Student: The target is aryl-sulfate sulfotransferase from Alphaproteobacteria, possibly a single domain of it: MKSPVVKRSIVIAGHKTSVSLEDAFWKALKEIAAARHVTLSDLVSTIDSERRHGNLSSAIRLFVLEHYRTGGAPASSSSGPEATERSPQSALRAS

The starting nanobody is: QVQLQESGGGLVQPGGSLRLSCAASGFTFSKKTMNWVRQAPEKGLEWVSAIIGGSGSTYYKDSVKGRFTVSRDNAKNTLYLQMNSLKPEDAAQYYCAKINVFNYGRIEYRGQGTQVTVSS

Co-folded model of the target and the binder:
Amino acid sequence: MKSPVVKRSIVIAGHKTSVSLEDAFWKALKEIAAARHVTLSDLVSTIDSERRHGNLSSAIRLFVLEHYRTGGAPASSSSGPEATERSPQSALRAS
Amino acid sequence: QVQLQESGGGLVQPGGSLRLSCAASGFTFSKKTMNWVRQAPEKGLEWVSAIIGGSGSTYYKDSVKGRFTVSRDNAKNTLYLQMNSLKPEDAAQYYCAKINVFNYGRIEYRGQGTQVTVSS
Repeated sequence: MKSPVVKRSIVIAGHKTSVSLEDAFWKALKEIAAARHVTLSDLVSTIDSERRHGNLSSAIRLFVLEHYRTGGAPASSSSGPEATERSPQSALRAS
Repeated sequence: QVQLQESGGGLVQPGGSLRLSCAASGFTFSKKTMNWVRQAPEKGLEWVSAIIGGSGSTYYKDSVKGRFTVSRDNAKNTLYLQMNSLKPEDAAQYYCAKINVFNYGRIEYRGQGTQVTVSS
């Protein structure tokens, strides 16, 4: 089975832009937006404003990958393990 | 260099109101999604509210919906949190924050915070 890259148009902050993603990444991105209770547009806009790559599609793929690597749980789960193995404790207390 | 400075905290009675401000510098404020987070004594950091760069869409933790309003003034590089109908459980140190979307839950920048105390 093929996983073709599909070009899609999306509006970000009032401007049309295009992203080229395989369906799996597009579907995952929509699922993450729904789980976080944010619009797809707002999520992509935040990714775009925070990306370090010149390519939005690549930034989205990395975002999806990182989300599933870390468990991506929103605060509503509140489980003690808190995937903090990636967050240095000092970032929240040492100020 | 990025700087965030919160102000407007204080002591209020239950049911009271406060308006927090956060002065931002060192980045393109208007394009960045900004957040309010809070920390009560001996508790973890808790996300409260966000306002999206560009669109201006606002998001709230369920327990504060209808009571808190986040806003921004991009001309003044200032983020606001209007807090109404304050409850004792809202007492905390409040921080404005830029959170890294790629490392969910990790604060990239925050200020020193401003204390909100709710007591009868």

Every structure and binding outcome here is computed, not measured.

How does the binder replacement p.Arg106Tyr fare in the first round?

Tutor: It ties with the starting design in silico. In the binder's CDR3 loop, Arg106 only grazes target Arg86, Ser87 and Pro88, and Tyr106 finds no stable partner. The pose moves and the backbone of binder Val101 gains a hydrogen bond to target Glu50, with no evident benefit. The starting design remains the incumbent, the best so far and the base for new replacements.

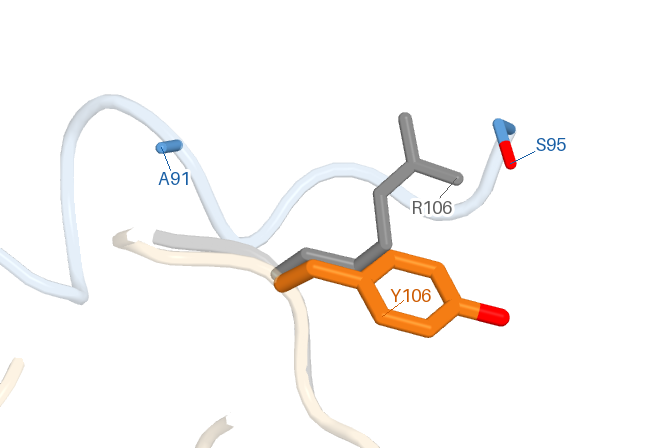
For p.Arg106Tyr, the old binder is overlaid on the new pose, with the old side chain gray, the new one orange, and target Ala91 and Ser95 blue. Dashes in these pictures mark polar contacts in a single prediction; the description keeps to bonds found in a majority of the models.

Student: What about p.Ser57Arg together with p.Arg106Tyr?

Tutor: The pair underperforms the incumbent in silico and is dropped. Binder Ser57, in CDR2, hydrogen-bonds to target Asp42. Arg57 instead forms a salt bridge there and a hydrogen bond to target Thr39, while Tyr106 hardly engages. Those contacts don't explain the decline, but since p.Arg106Tyr alone is neutral, suspicion falls on the long arginine.

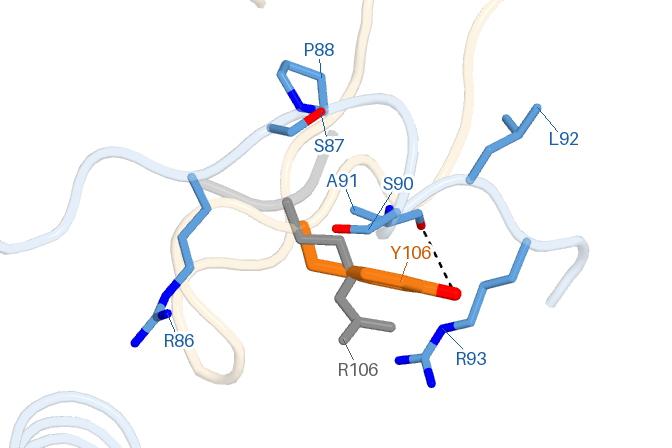
The replacement p.Arg106Tyr is shown with target residues including Ala91 and Arg93.

Student: And p.Val101Asp, in CDR3?

Tutor: In silico, it underperforms. Binder Val101 rests against target Thr46, Ile47, Glu50 and Phe63, whereas the aspartate variant cannot be placed reliably. A carboxylate is probably uncomfortable beside Glu50 and those nonpolar groups, at least in this design. Valine stays.

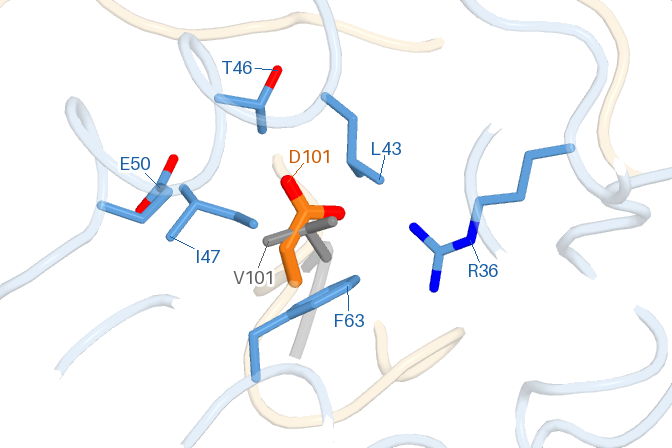
Target Thr46, Ile47, Glu50 and Phe63 appear around p.Val101Asp.

Student: What happens with p.Ile52Lys and p.Lys98Val?

Tutor: They underperform by a wide margin in silico and are discarded. In the incumbent, CDR2's Ile52 lies against target Asp42, and CDR3's Lys98 forms a salt bridge with target Glu50. The variant has no dependable pose. Valine cannot keep that charge pair, but either replacement could be responsible.

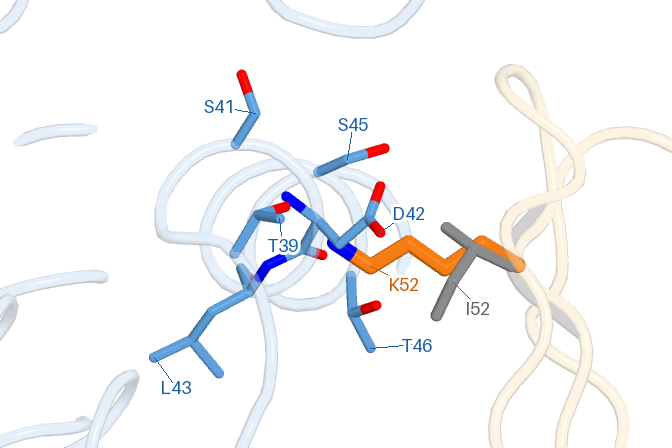
Overlaid on the earlier design's pose, p.Ile52Lys is shown with target Asp42, Ser45 and Thr46.

Student: How does p.Tyr104Pro do?

Tutor: It outperforms in silico and becomes the incumbent. Binder Tyr104, in CDR3, contacts target Arg36 and Pro74. Pro104 meets target Arg93 in a shifted pose, and binder Phe102 loses touch with target Arg51. The contacts offer no obvious explanation, though proline restricts the backbone and may favor a useful loop shape.

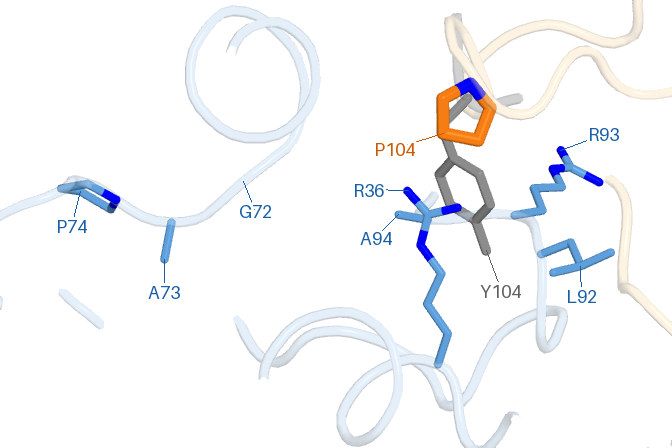
The replacement p.Tyr104Pro appears with target Arg36, Pro74 and Arg93.

Student: What of p.Phe102Tyr with p.Arg106Tyr?

Tutor: That combination underperforms in silico, so neither is kept. CDR3's Phe102 nestles among target Ile47, Glu50, Ala59, Leu62 and Phe63, while Tyr102 sits against Phe63 and Glu66. Binder position 106 has no lasting contact before or after. The added hydroxyl at 102 may suit that largely nonpolar patch poorly, although this round doesn't isolate it.

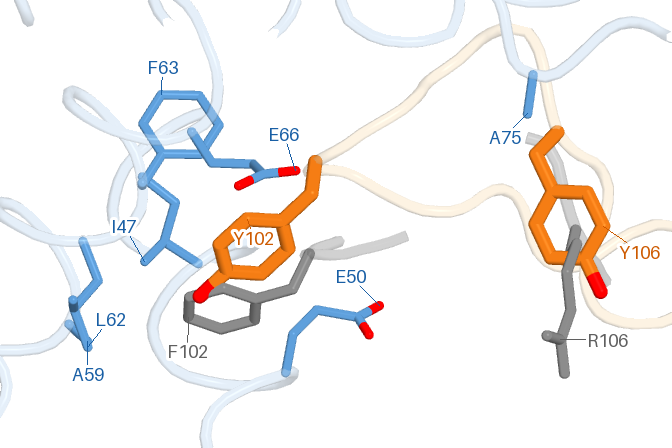
The replacements p.Phe102Tyr and p.Arg106Tyr are shown with target Ile47, Leu62, Phe63 and Glu66.

Student: And p.Gly53Ala with p.Arg106Tyr?

Tutor: This pair outperforms the incumbent in silico, and both carry forward. In CDR2, Gly53 only brushes target Ser45, whereas Ala53 hydrogen-bonds to it through its backbone. Tyr106 lightly touches target Ser87, where arginine had no stable partner.

As the pose adjusts, binder Lys32 trades its bond to target Ser49 for contact with Glu50, which also bonds to the backbone of binder Thr33. Binder Ser55 reaches target Ala13, and binder Val101 leaves target Thr46 and Ile47. Alanine may steady CDR2, but neither replacement is tested alone on this incumbent.

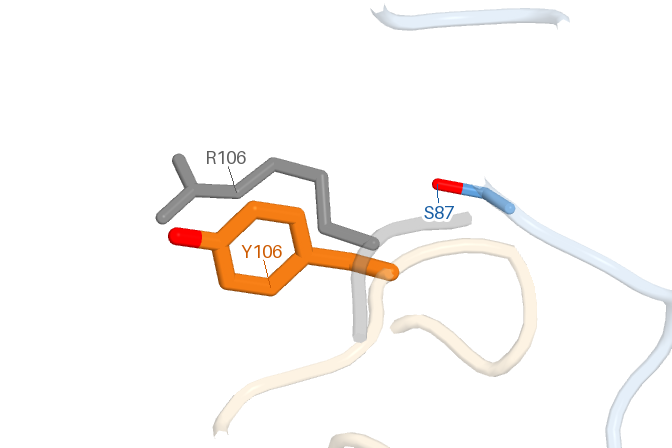
With the old binder overlaid on the new pose, p.Arg106Tyr is shown beside target Ser87.

Student: What does p.Ser57Arg do by itself?

Tutor: It underperforms heavily in silico and is set aside. Arginine again replaces serine's hydrogen bond to target Asp42 with a salt bridge, and bonds to target Thr39. But the binder shifts: although Val101 regains its earlier packing, Lys32 and Thr33 lose target Glu50, and Ala53 loses target Ser45. An attractive local charge pair seems to come at the expense of the wider fit.

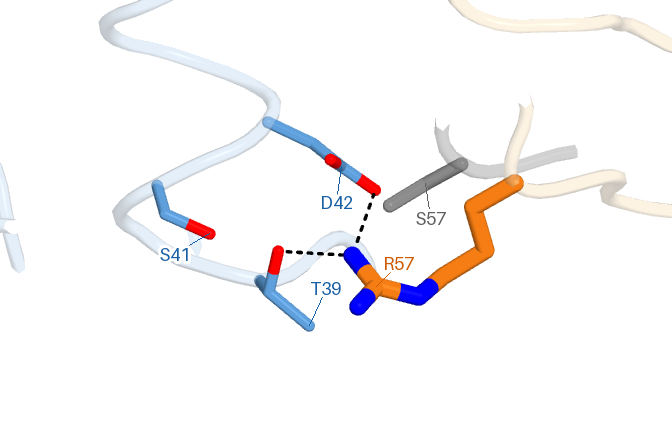
Target Thr39, Ser41 and Asp42 are drawn beside p.Ser57Arg.

Student: How about p.Phe102Val plus p.Pro104Asn?

Tutor: In silico they underperform by a long way, and the incumbent stands. Binder Phe102 lies against target Phe63 and Glu66 and bonds through its backbone to target Arg36, which binder Pro104 also contacts. No trustworthy pose emerges for the variant. Losing the aromatic surface, the proline's rigidity or both could account for that.

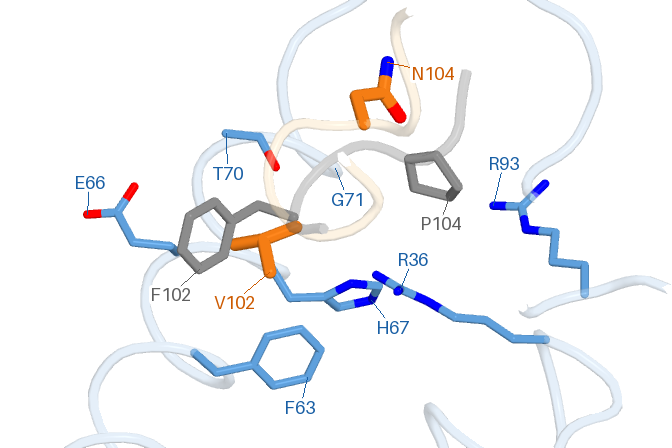
Overlaid on the earlier design's pose, p.Phe102Val and p.Pro104Asn appear with target Arg36, Phe63 and Glu66.

Student: And p.Ile99Ser?

Tutor: It greatly underperforms in silico, so isoleucine stays. Binder Ile99, in CDR3, merely skims target Ala91, yet with serine the binder's placement becomes uncertain. So faint a contact doesn't explain the result. Perhaps the nonpolar side chain supports the loop itself.

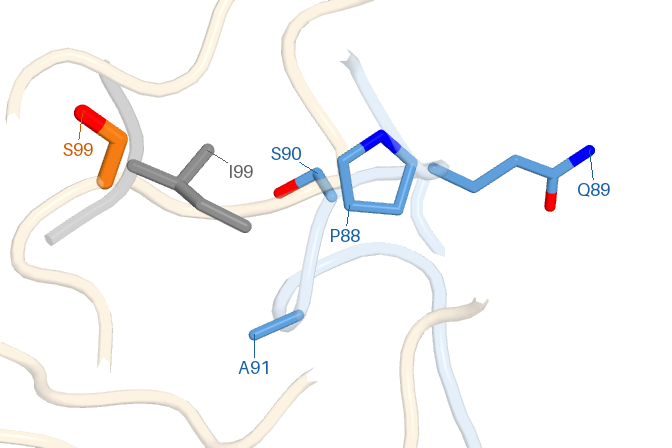
The p.Ile99Ser variant is overlaid on the earlier design's pose, with target Pro88 through Ala91.

Student: What comes of p.Ser57Lys?

Tutor: This variant underperforms sharply in silico and is dropped. Where binder Ser57 hydrogen-bonds to target Asp42, lysine yields no reliable pose. Together with the arginine rounds, that suggests long, positive side chains fit badly here despite the neighboring acid.

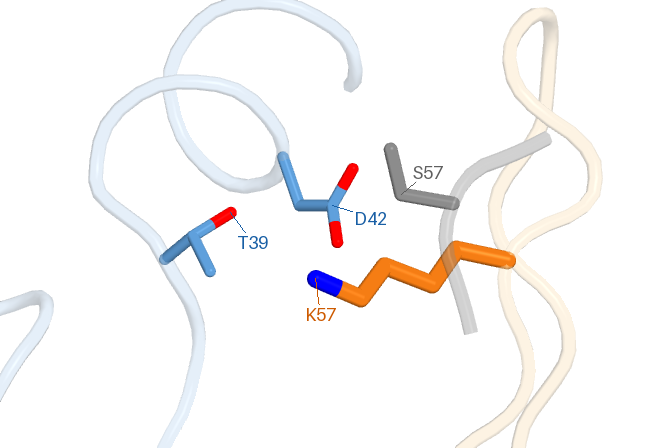
The replacement p.Ser57Lys is shown with target Thr39 and Asp42.

Student: What about p.Ser57Gly with p.Val101Asp?

Tutor: Together they outperform in silico, giving a new incumbent. Gly57 gives up serine's hydrogen bond and scarcely touches target Asp42. Asp101 retains valine's backbone bond to target Arg36, but loses its packing against target Glu50 and Phe63 and puts a negative charge near that glutamate. Meanwhile, the pose shifts and binder framework Trp47 meets target Leu92.

The local contacts don't explain the gain. Because p.Val101Asp alone underperforms on the starting design, glycine may be allowing a better overall fit, but the backgrounds differ and credit stays with the pair.

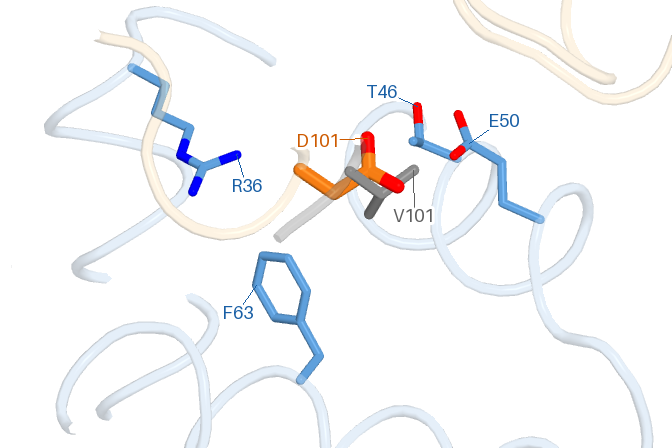
Target Arg36, Thr46, Glu50 and Phe63 are drawn around p.Val101Asp.

Student: How does p.Lys32Ala fare, in CDR1?

Tutor: It underperforms severely in silico, and lysine is retained. Binder Lys32 lies against target Glu50, which alanine hardly reaches. The shifted binder also loses the backbone bonds from Thr33 to target Glu50 and from Phe102 to target His67, along with Ser55's contact with target Ala13. Lysine's length, and possibly its charge, may hold the surrounding interface in register.

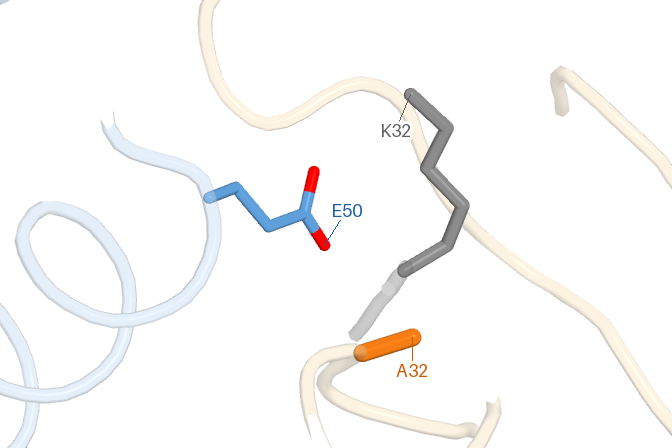
The replacement p.Lys32Ala appears beside target Glu50.

Student: And p.Tyr59Arg with p.Ile107Thr?

Tutor: The pair underperforms markedly in silico, and neither carries forward. CDR2's Tyr59 packs against target Val38 and Asp42, hydrogen-bonding to Asp42 and the Thr39 backbone. CDR3's Ile107 only grazes target Glu82 and Glu85. The variant cannot be positioned with confidence. Losing tyrosine's ring and hydroxyl is a plausible cause, but the two effects aren't separated.

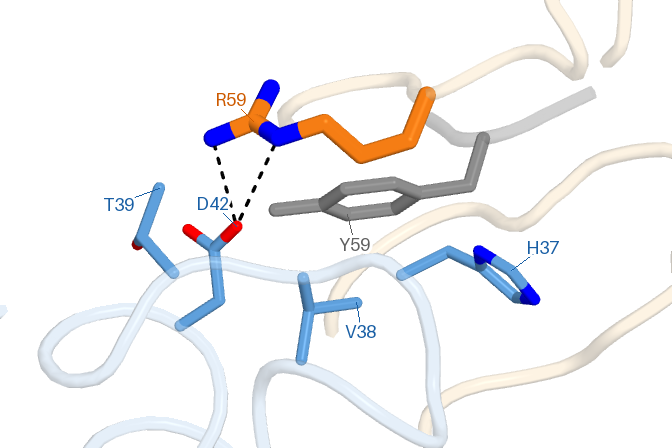
Target His37, Val38, Thr39 and Asp42 are shown with p.Tyr59Arg.

Student: What does p.Asn100Glu do?

Tutor: In silico, it underperforms the incumbent by a large margin and is discarded. Binder Asn100, in CDR3, has no persistent target contact, and the glutamate variant has no dependable pose, so contacts give no explanation. The added charge or an altered loop shape might be responsible.

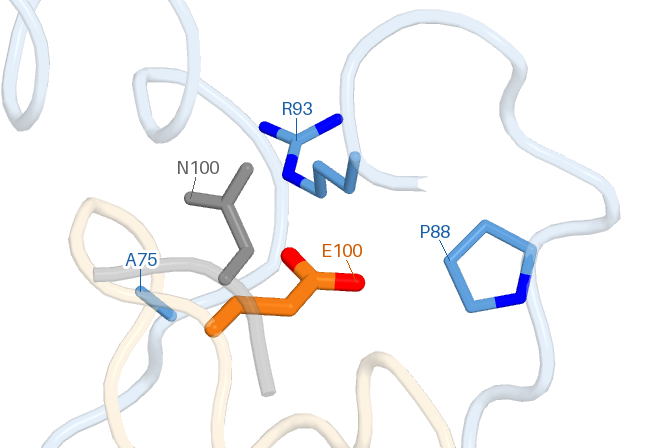
The replacement p.Asn100Glu is drawn with target Ala75, Pro88 and Arg93.

Student: How about p.Asp101Lys?

Tutor: It outperforms in silico and takes over as the incumbent. Binder Asp101 holds a like charge near target Glu50. Lys101 forms a salt bridge with that glutamate, packs against it and target Phe63, and keeps the backbone bond to target Arg36. Lysine probably serves twice over, with its amine turning repulsion into attraction and its hydrocarbon stem restoring valine-like packing.

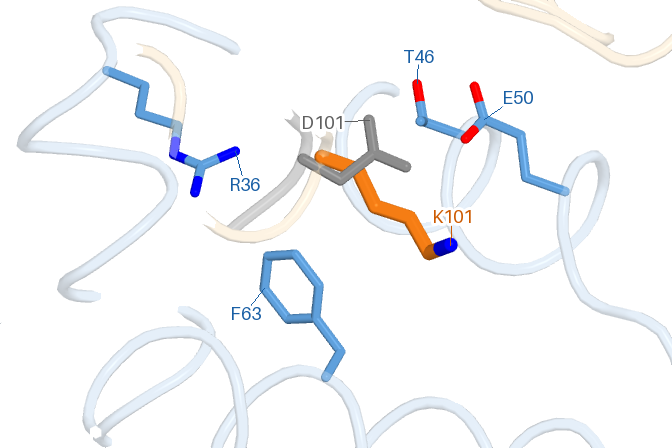
Target Arg36, Thr46, Glu50 and Phe63 appear around p.Asp101Lys.

Student: And p.Phe102Glu with p.Pro104Gln?

Tutor: They underperform drastically in silico and are not kept. Binder Phe102 contacts target Phe63 and Glu66, with backbone bonds to target Arg36 and His67. Binder Pro104 rests on Arg36 and makes a backbone bond to target Ser87. The variant lacks a credible pose. Glutamate would put an acid near target Glu66, and glutamine could loosen the loop, so either may contribute.

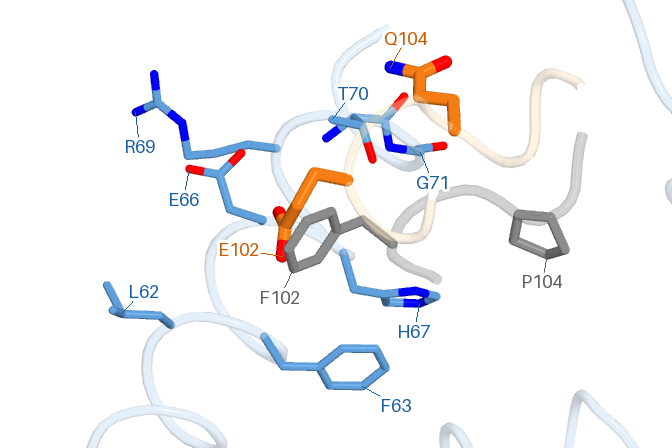
Overlaid on the earlier design's pose, p.Phe102Glu and p.Pro104Gln appear with target Phe63, Glu66 and His67.

Student: Which design is best overall?

Tutor: The one carrying p.Gly53Ala, p.Ser57Gly, p.Val101Lys, p.Tyr104Pro and p.Arg106Tyr relative to the start: QVQLQESGGGLVQPGGSLRLSCAASGFTFSKKTMNWVRQAPEKGLEWVSAIIAGSGGTYYKDSVKGRFTVSRDNAKNTLYLQMNSLKPEDAAQYYCAKINKFNPGYIEYRGQGTQVTVSS

It far outperforms the starting nanobody in silico, and its interface is predicted with confidence.

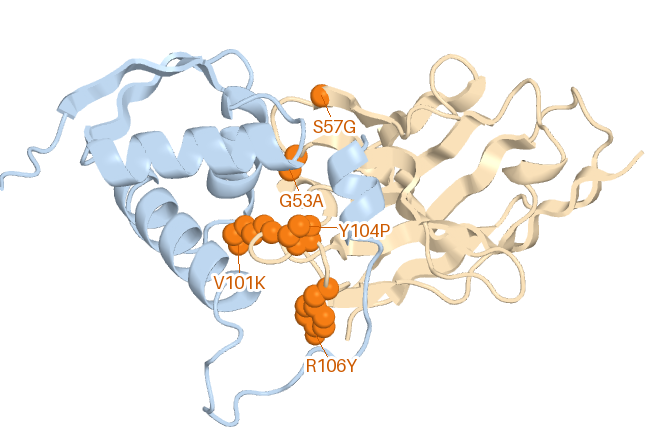
The whole final complex is shown with the target pale blue, the binder pale orange, and side chains that differ from the start as orange spheres.

Student: What does this target want from a binder?

Tutor: The predictions favor a binder organized around two target acids, Glu50 and Asp42. At Glu50, they favor lysines: binder Lys98 and Lys101 form salt bridges, while Lys32 packs alongside and the Thr33 backbone adds a hydrogen bond. At Asp42, they favor uncharged partners, namely binder Ile52, Ser55 and Tyr59, with small residues at 53 and 57.

In CDR3, they favor a nonpolar aromatic ring at 102 against target Phe63, and proline at 104 against target Arg36. The backbone of binder residues 104 to 107 bonds to the target loop at Glu85 and Ser87. The binder's framework also takes part in the model, although no round tests it: nonpolar Val37, Leu45 and Trp47 meet target Pro88, and Arg110 pairs with target Glu85.

On the binder, the predictions argue against arginine or lysine at 57, alanine at 32, serine at 99 and glutamate at 100, even though the last two positions hardly touch the target. Replacing Ile52, Tyr59, Lys98 or Phe102 also looks unfavorable, though that evidence comes only from paired replacements.